Interviewer: The target is a MarR family DNA-binding transcriptional regulator from Kordiimonas.

Target sequence: MAACCKLLFCILYGDKSQNQARQAVGNKEFLQELTNVFKRSYPGLTAEAIICFMVAANEKDPTVGDVARVVGMTEPMVYQHLSTLTSAGAGLVGLVNTGDGRNIVQLTPEGEQLAASLNQAVS

Starting minibinder: SMTAFERFFSPVRLHVGYPALRAGRMTLAEIEREYNDYRRRIGQPPVRVTEDLLREGSELYNDFVRGVP

All structures and outcomes here are computed predictions, not measurements.

What would you expect from the swap F8N, in the binder's first helix?

Designer: Expect weaker binding, likely. F8 rests against target L31, L34, I51 and M54, whereas with asparagine the binder cannot be placed reliably. A small polar amide is presumably a poor substitute for a ring on this greasy patch. The starting design remains the template, the best so far on which each step builds.

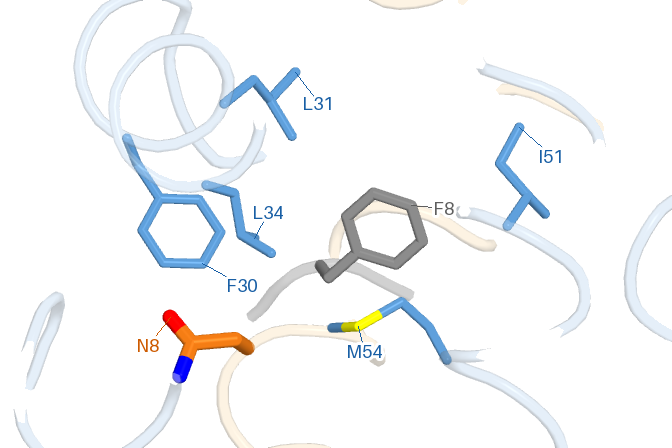
F8N overlaid on the earlier pose, with the old side chain gray, the new one orange, and target F30, L31, L34, I51 and M54 blue. Only one of the repeated predictions is pictured each time, with dashes for its possible hydrogen bonds; the discussion ignores those that don't recur across predictions.

Interviewer: Would E56P, in the third helix, compromise the binder's hold?

Designer: Yes, a weaker hold is predicted. E56 forms a salt bridge with target R22, and the variant has no dependable pose. Proline removes the charge and tends to disrupt helices, so either effect could be responsible. E56 stays.

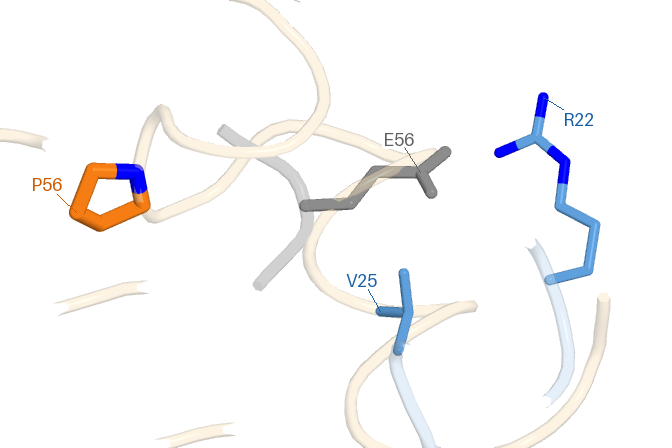
E56P overlaid on the earlier pose, beside target R22 and V25.

Interviewer: Should V65A, further along that helix, be considered a gain-of-binding variant?

Designer: No, it is predicted to be neutral. Valine only grazes target A47, E48 and I51, and alanine still grazes A47, so there seems little to lose. Binder V68 picks up target I50, but the template is unchanged.

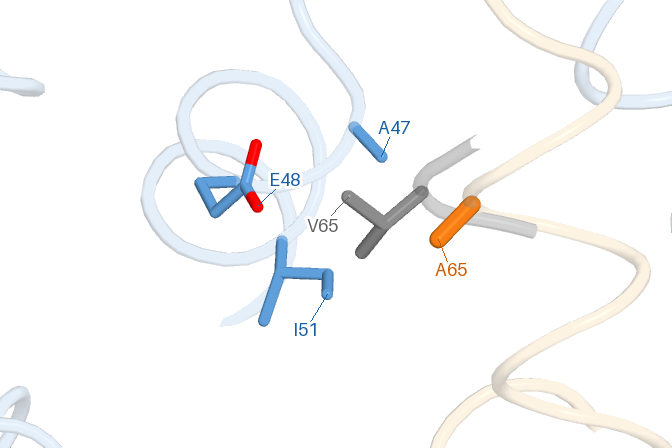
V65A near target A47, E48 and I51.

Interviewer: What would you expect from F5I, in the first helix?

Designer: Expect much stronger binding. Both side chains meet target M54, A57, N58, A115, L118 and N119. I5 adds a backbone hydrogen bond to N119 and binder Y38 gains a hydrogen bond to N58, though binder R7 loses its bond to target V122. The smaller side chain may let the helix seat better. F5I enters the template.

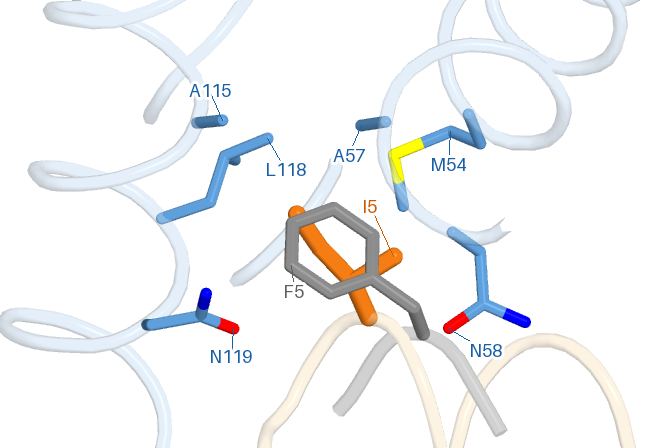
F5I among target M54, A57, N58, A115, L118 and N119.

Interviewer: Would F9V in the first helix, with F64I in the third, compromise the hold?

Designer: Unlikely; the modelled hold tightens greatly. V9 keeps target M54, V55 and N58 but leaves V70, while I64 keeps L31 and I51 but leaves A47 and I50. Binder A4, P11 and V12 now reach target L34, L31 and I51, respectively. Trimming the rings may let these neighbors approach, though neither swap can be credited alone. Both carry forward.

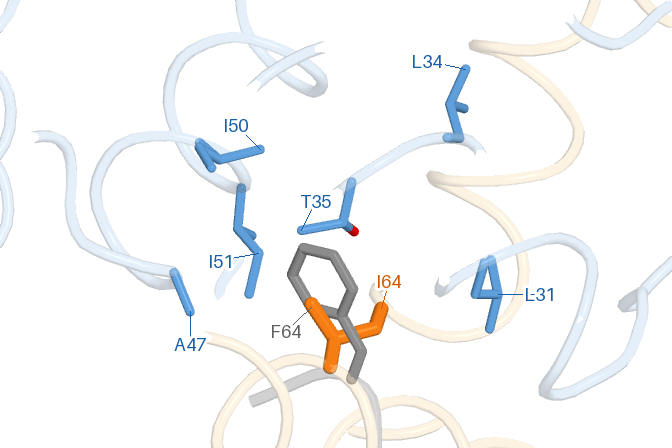
F64I beside target L31, A47, I50 and I51.

Interviewer: Should A4M with V12F, both in the first helix, count as a gain?

Designer: No, predicted binding falls sharply. M4 adds target L118 and V122 to alanine's F30 and L34, but F12 retains only I51, losing V70 and V71. Binder L60 and I64 also lose target N27 and I51, respectively. Extra bulk at either position could be wedging the surfaces apart. Neither swap is kept.

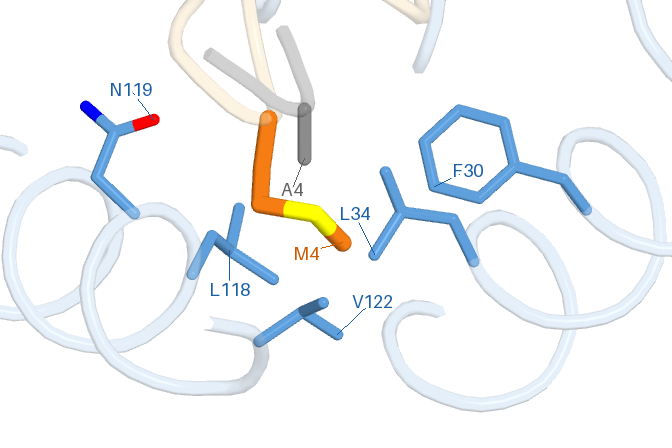
A4M with target F30, L34, L118, N119 and V122.

Interviewer: What would you expect from I5L together with V68L, in the binder's tail?

Designer: Expect weaker binding. L5 trades packing against target N58 for a backbone hydrogen bond and reaches L118, while binder Y38 loses its bond to N58. L68 loses target K39. Both swaps preserve hydrophobicity, which suggests that shape matters at one site or both. The template stands.

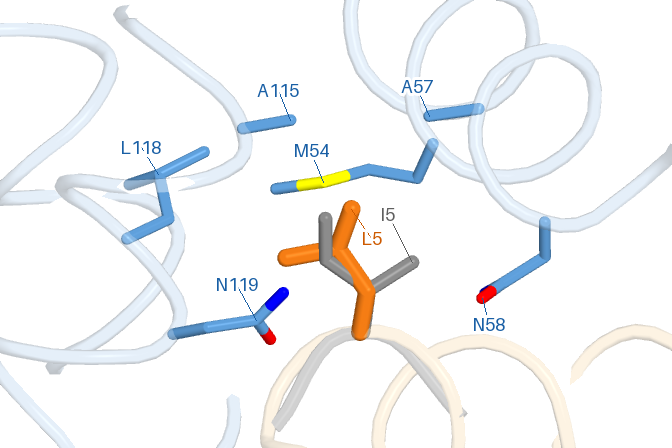
I5L among target M54, N58, A115, L118 and N119.

Interviewer: Would L14P, in the first helix, loosen the hold?

Designer: Yes, severely, by the prediction. Leucine leans on target V25, while proline makes no lasting contact. Proline also lacks the backbone hydrogen that a helix relies on, so it may distort a major binding element. L14 stays.

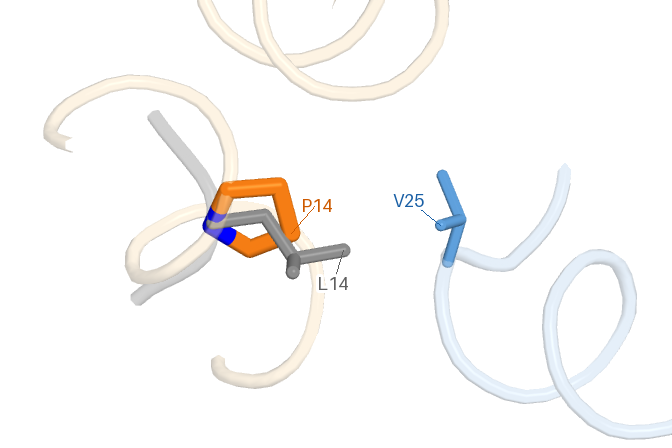
L14P beside target V25.

Interviewer: Is T3S in the opening loop, with S10A in the first helix, a gain-of-binding variant?

Designer: No, computed binding is about level. T3 lies against target N119, which serine only brushes. Position 10 skims target A24 and V25 with either side chain. Both positions appear peripheral, and neither swap is adopted.

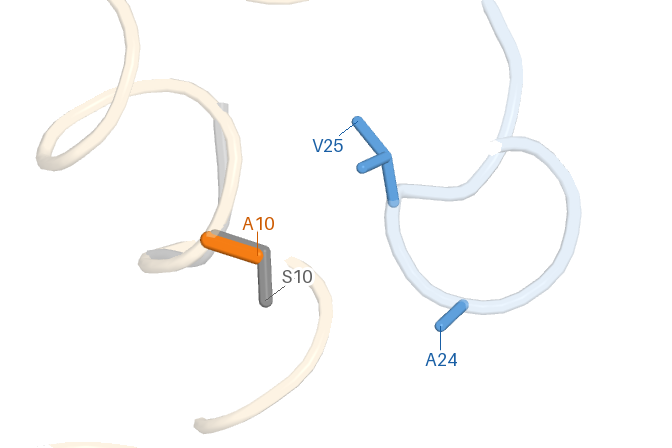
S10A near target A24 and V25.

Interviewer: What would you expect from P69A, at the binder's C-terminus?

Designer: Expect roughly unchanged binding. The backbone hydrogen bond to target K39 disappears, while binder M2 gains target A24. A bond at an exposed, mobile chain end is probably worth little. The template keeps P69.

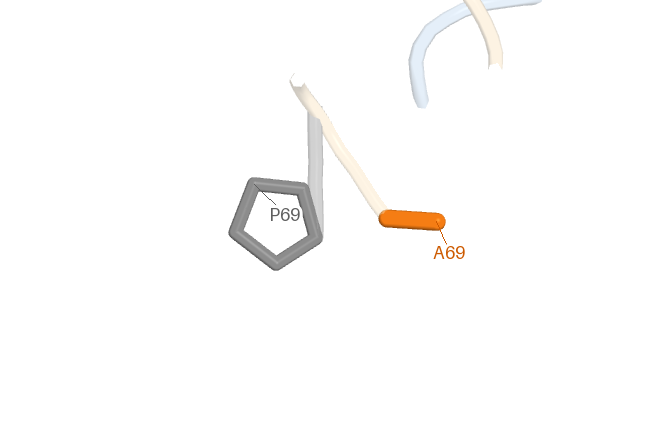
P69A, with no target residue close enough to draw.

Interviewer: Would R41K, in the second helix, compromise the hold?

Designer: Unlikely; the predicted hold stays about the same. Lysine preserves arginine's salt bridge with target E59, so either positive side chain seems to serve. This step leaves the template as it is.

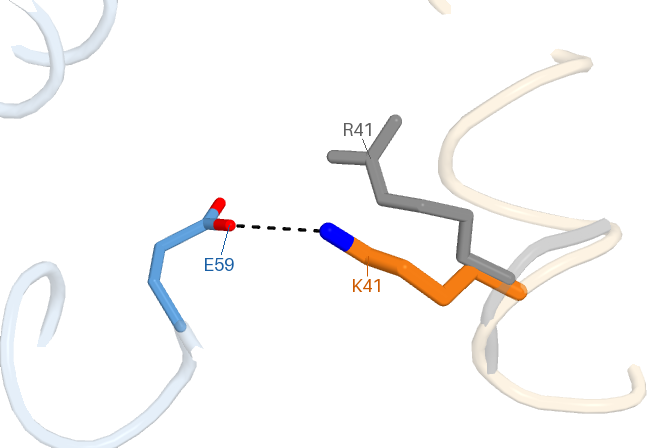
R41K beside target E59.

Interviewer: Should G67M, at the end of the third helix, be considered a gain?

Designer: Yes, it gains predicted binding. Glycine has no stable contact, whereas methionine reaches target K28, L31 and Q32, plausibly covering surface that was left bare. Nearby, binder V65 settles against target A47, and binder V68 exchanges target T35 for T46 and I50. Binder P11 loses target L31. G67M joins the template.

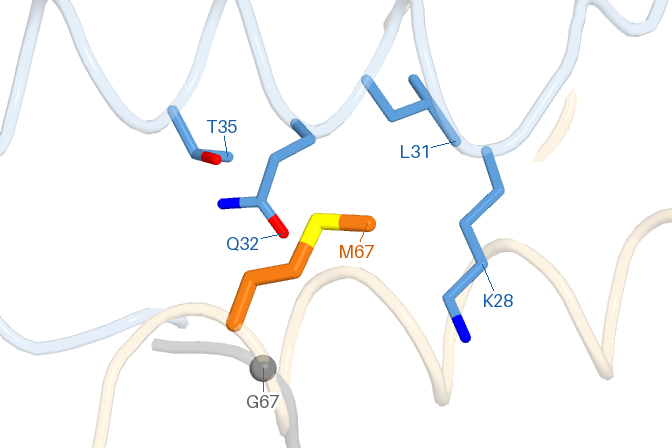
G67M with target K28, L31, Q32 and T35.

Interviewer: What would you expect from P11I, in the first helix?

Designer: Expect stronger binding, probably. Proline only skims target V25, while isoleucine engages L31. The binder shifts, with its R7 bonding to the backbone of target V25 and its A4 trading target L34 for V122. Better hydrophobic contact and a more regular helix may both contribute. P11I is carried forward.

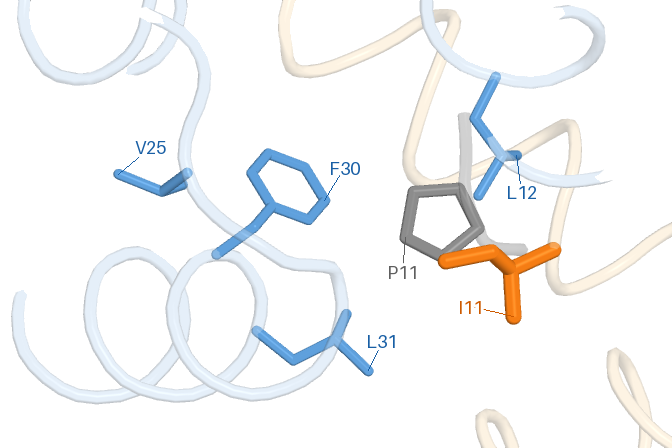
P11I near target L12, V25, F30 and L31.

Interviewer: Would I11R, with V47S in the loop before the third helix, compromise the hold?

Designer: Yes, the modelled hold is far weaker. Arginine scarcely reaches target L31, and serine gives up valine's contact with the target's own I11. The pose moves, and binder R7 loses its hydrogen bonds to target V25 and N27. Both swaps put polar groups where hydrophobic ones sat, a likely cost that cannot be divided between them. Both are dropped.

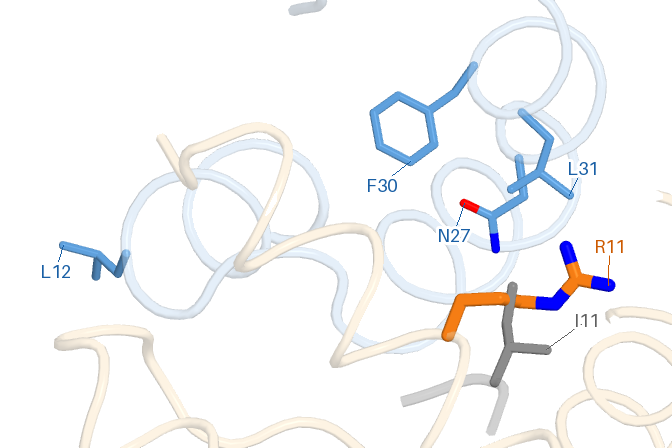
I11R near target L12, N27, F30 and L31.

Interviewer: Should R39S, in the second helix, plus V47F count as a gain?

Designer: No, the pair loses predicted binding. Serine lacks R39's hydrogen bond to the backbone of target I11, and F47 moves from that same residue to target L7. Losing the grip on target I11 may outweigh the salt bridge regained between binder R41 and target E59. The template is unchanged.

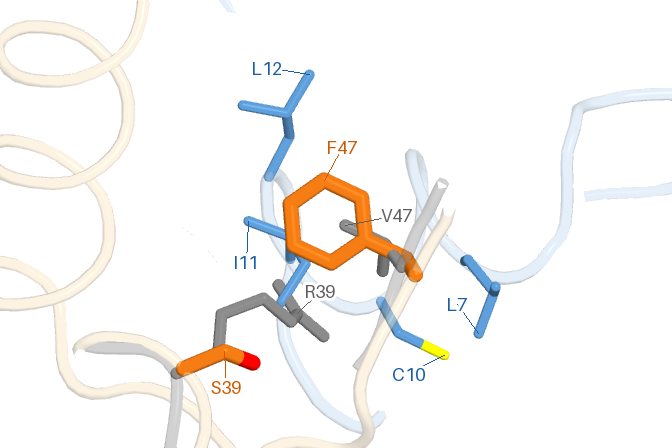
V47F and R39S with target L7, C10, I11 and L12.

Interviewer: What would you expect from I5Y?

Designer: Expect weaker binding. Tyrosine keeps isoleucine's neighbors, adds target L118 and bonds to the backbone of A115, but the backbone bond to N119 goes. So does the salt bridge from binder R13 to target E59. As with phenylalanine, a ring here seems to seat the helix less well. I5 stays.

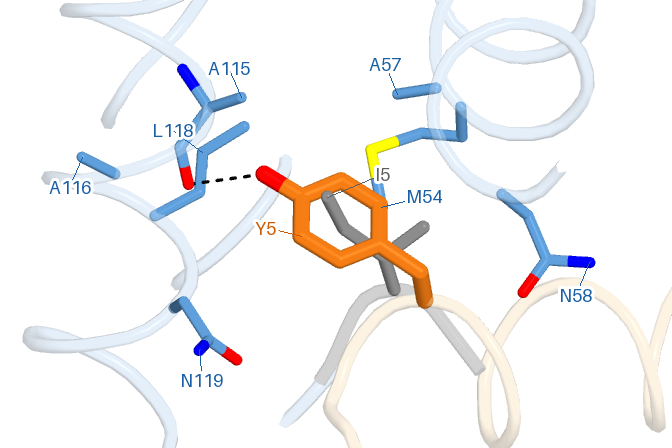
I5Y among target M54, N58, A115, L118 and N119.

Interviewer: Would I11V, with D63K in the third helix, loosen the hold?

Designer: Yes, that is the prediction. The shorter V11 touches target L12 instead of L31, and K63 forfeits aspartate's salt bridge to target K28, bringing like charges near each other. Binder R7 again loses its bonds to target V25 and N27. Either swap could be responsible, and neither is kept.

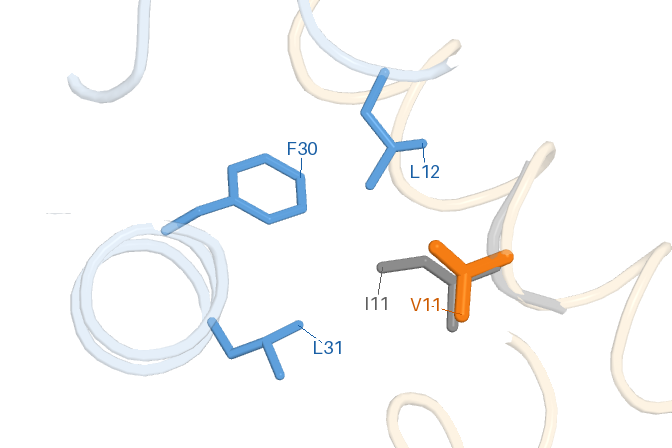
I11V near target L12, F30 and L31.

Interviewer: Should A4N be considered a gain-of-binding variant?

Designer: No, it is neutral in the predictions. Asparagine keeps target F30 and adds hydrogen bonds to the backbone of L118, N119 and V122, while binder R7 loses those to target V25 and N27. The new bonds may merely repay that loss and the cost of stripping water from an amide. A4 stays.

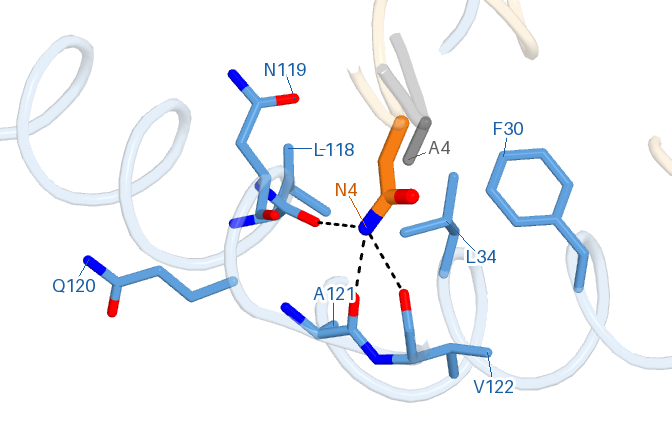
A4N with target F30, L34, L118, N119 and V122.

Interviewer: What would you expect from I5Q with V16Q, at opposite ends of the first helix?

Designer: Expect roughly unchanged binding. Q5 still lies against target M54, A57 and N58, and hydrogen bonds to N119 and the backbone of A115. Q16 loses target G72 but bonds to the backbone of V71. These bonds may offset the lost hydrophobicity, although one swap could mask the other. The template stands.

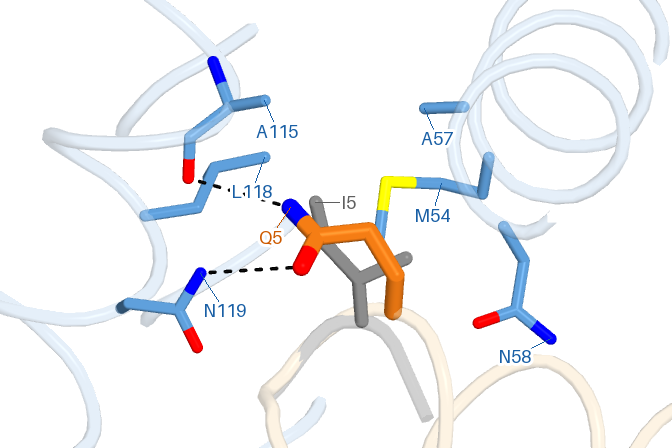
I5Q among target M54, A57, N58, A115 and N119.

Interviewer: Which design comes out best overall?

Designer: The template carrying F5I, F9V, P11I, F64I and G67M. Its predicted binding is far better than that of the starting design, and its interface is modelled with confidence.

Final sequence: SMTAIERFVSIVRLHVGYPALRAGRMTLAEIEREYNDYRRRIGQPPVRVTEDLLREGSELYNDIVRMVP

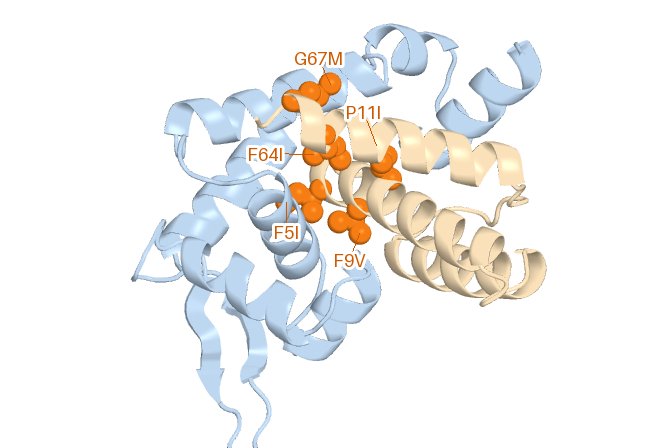
The final complex, with the target pale blue, the binder pale orange and side chains that differ from the start as orange spheres.

Interviewer: What does this target want from a binder?

Designer: The predictions favor hydrophobic cover for target F30, L31, L34, I51 and M54, supplied by the binder's first and third helices. That means the ring of F8 surrounded by aliphatic side chains: isoleucine at 5 and 11, V9 and I64 as a pair, and methionine at 67. Around this core, they favor keeping binder R39 and V47 against target I11, binder D63 opposite target K28, and the hydrogen bonds from binder R7 to target V25 and N27, Y38 to target N58, and the first helix's backbone to target N119. Support for these surrounding contacts is less direct, since they change alongside others.

The predictions disfavor rings at binder position 5, asparagine at 8, and proline at 11, 14 or 56. Paired swaps also caution against enlarging 4 and 12 together, or making 11 and 47 polar. Small changes at 3, 10, 41, 65 and 69 matter little, and added hydrogen bonds do not necessarily improve predicted binding.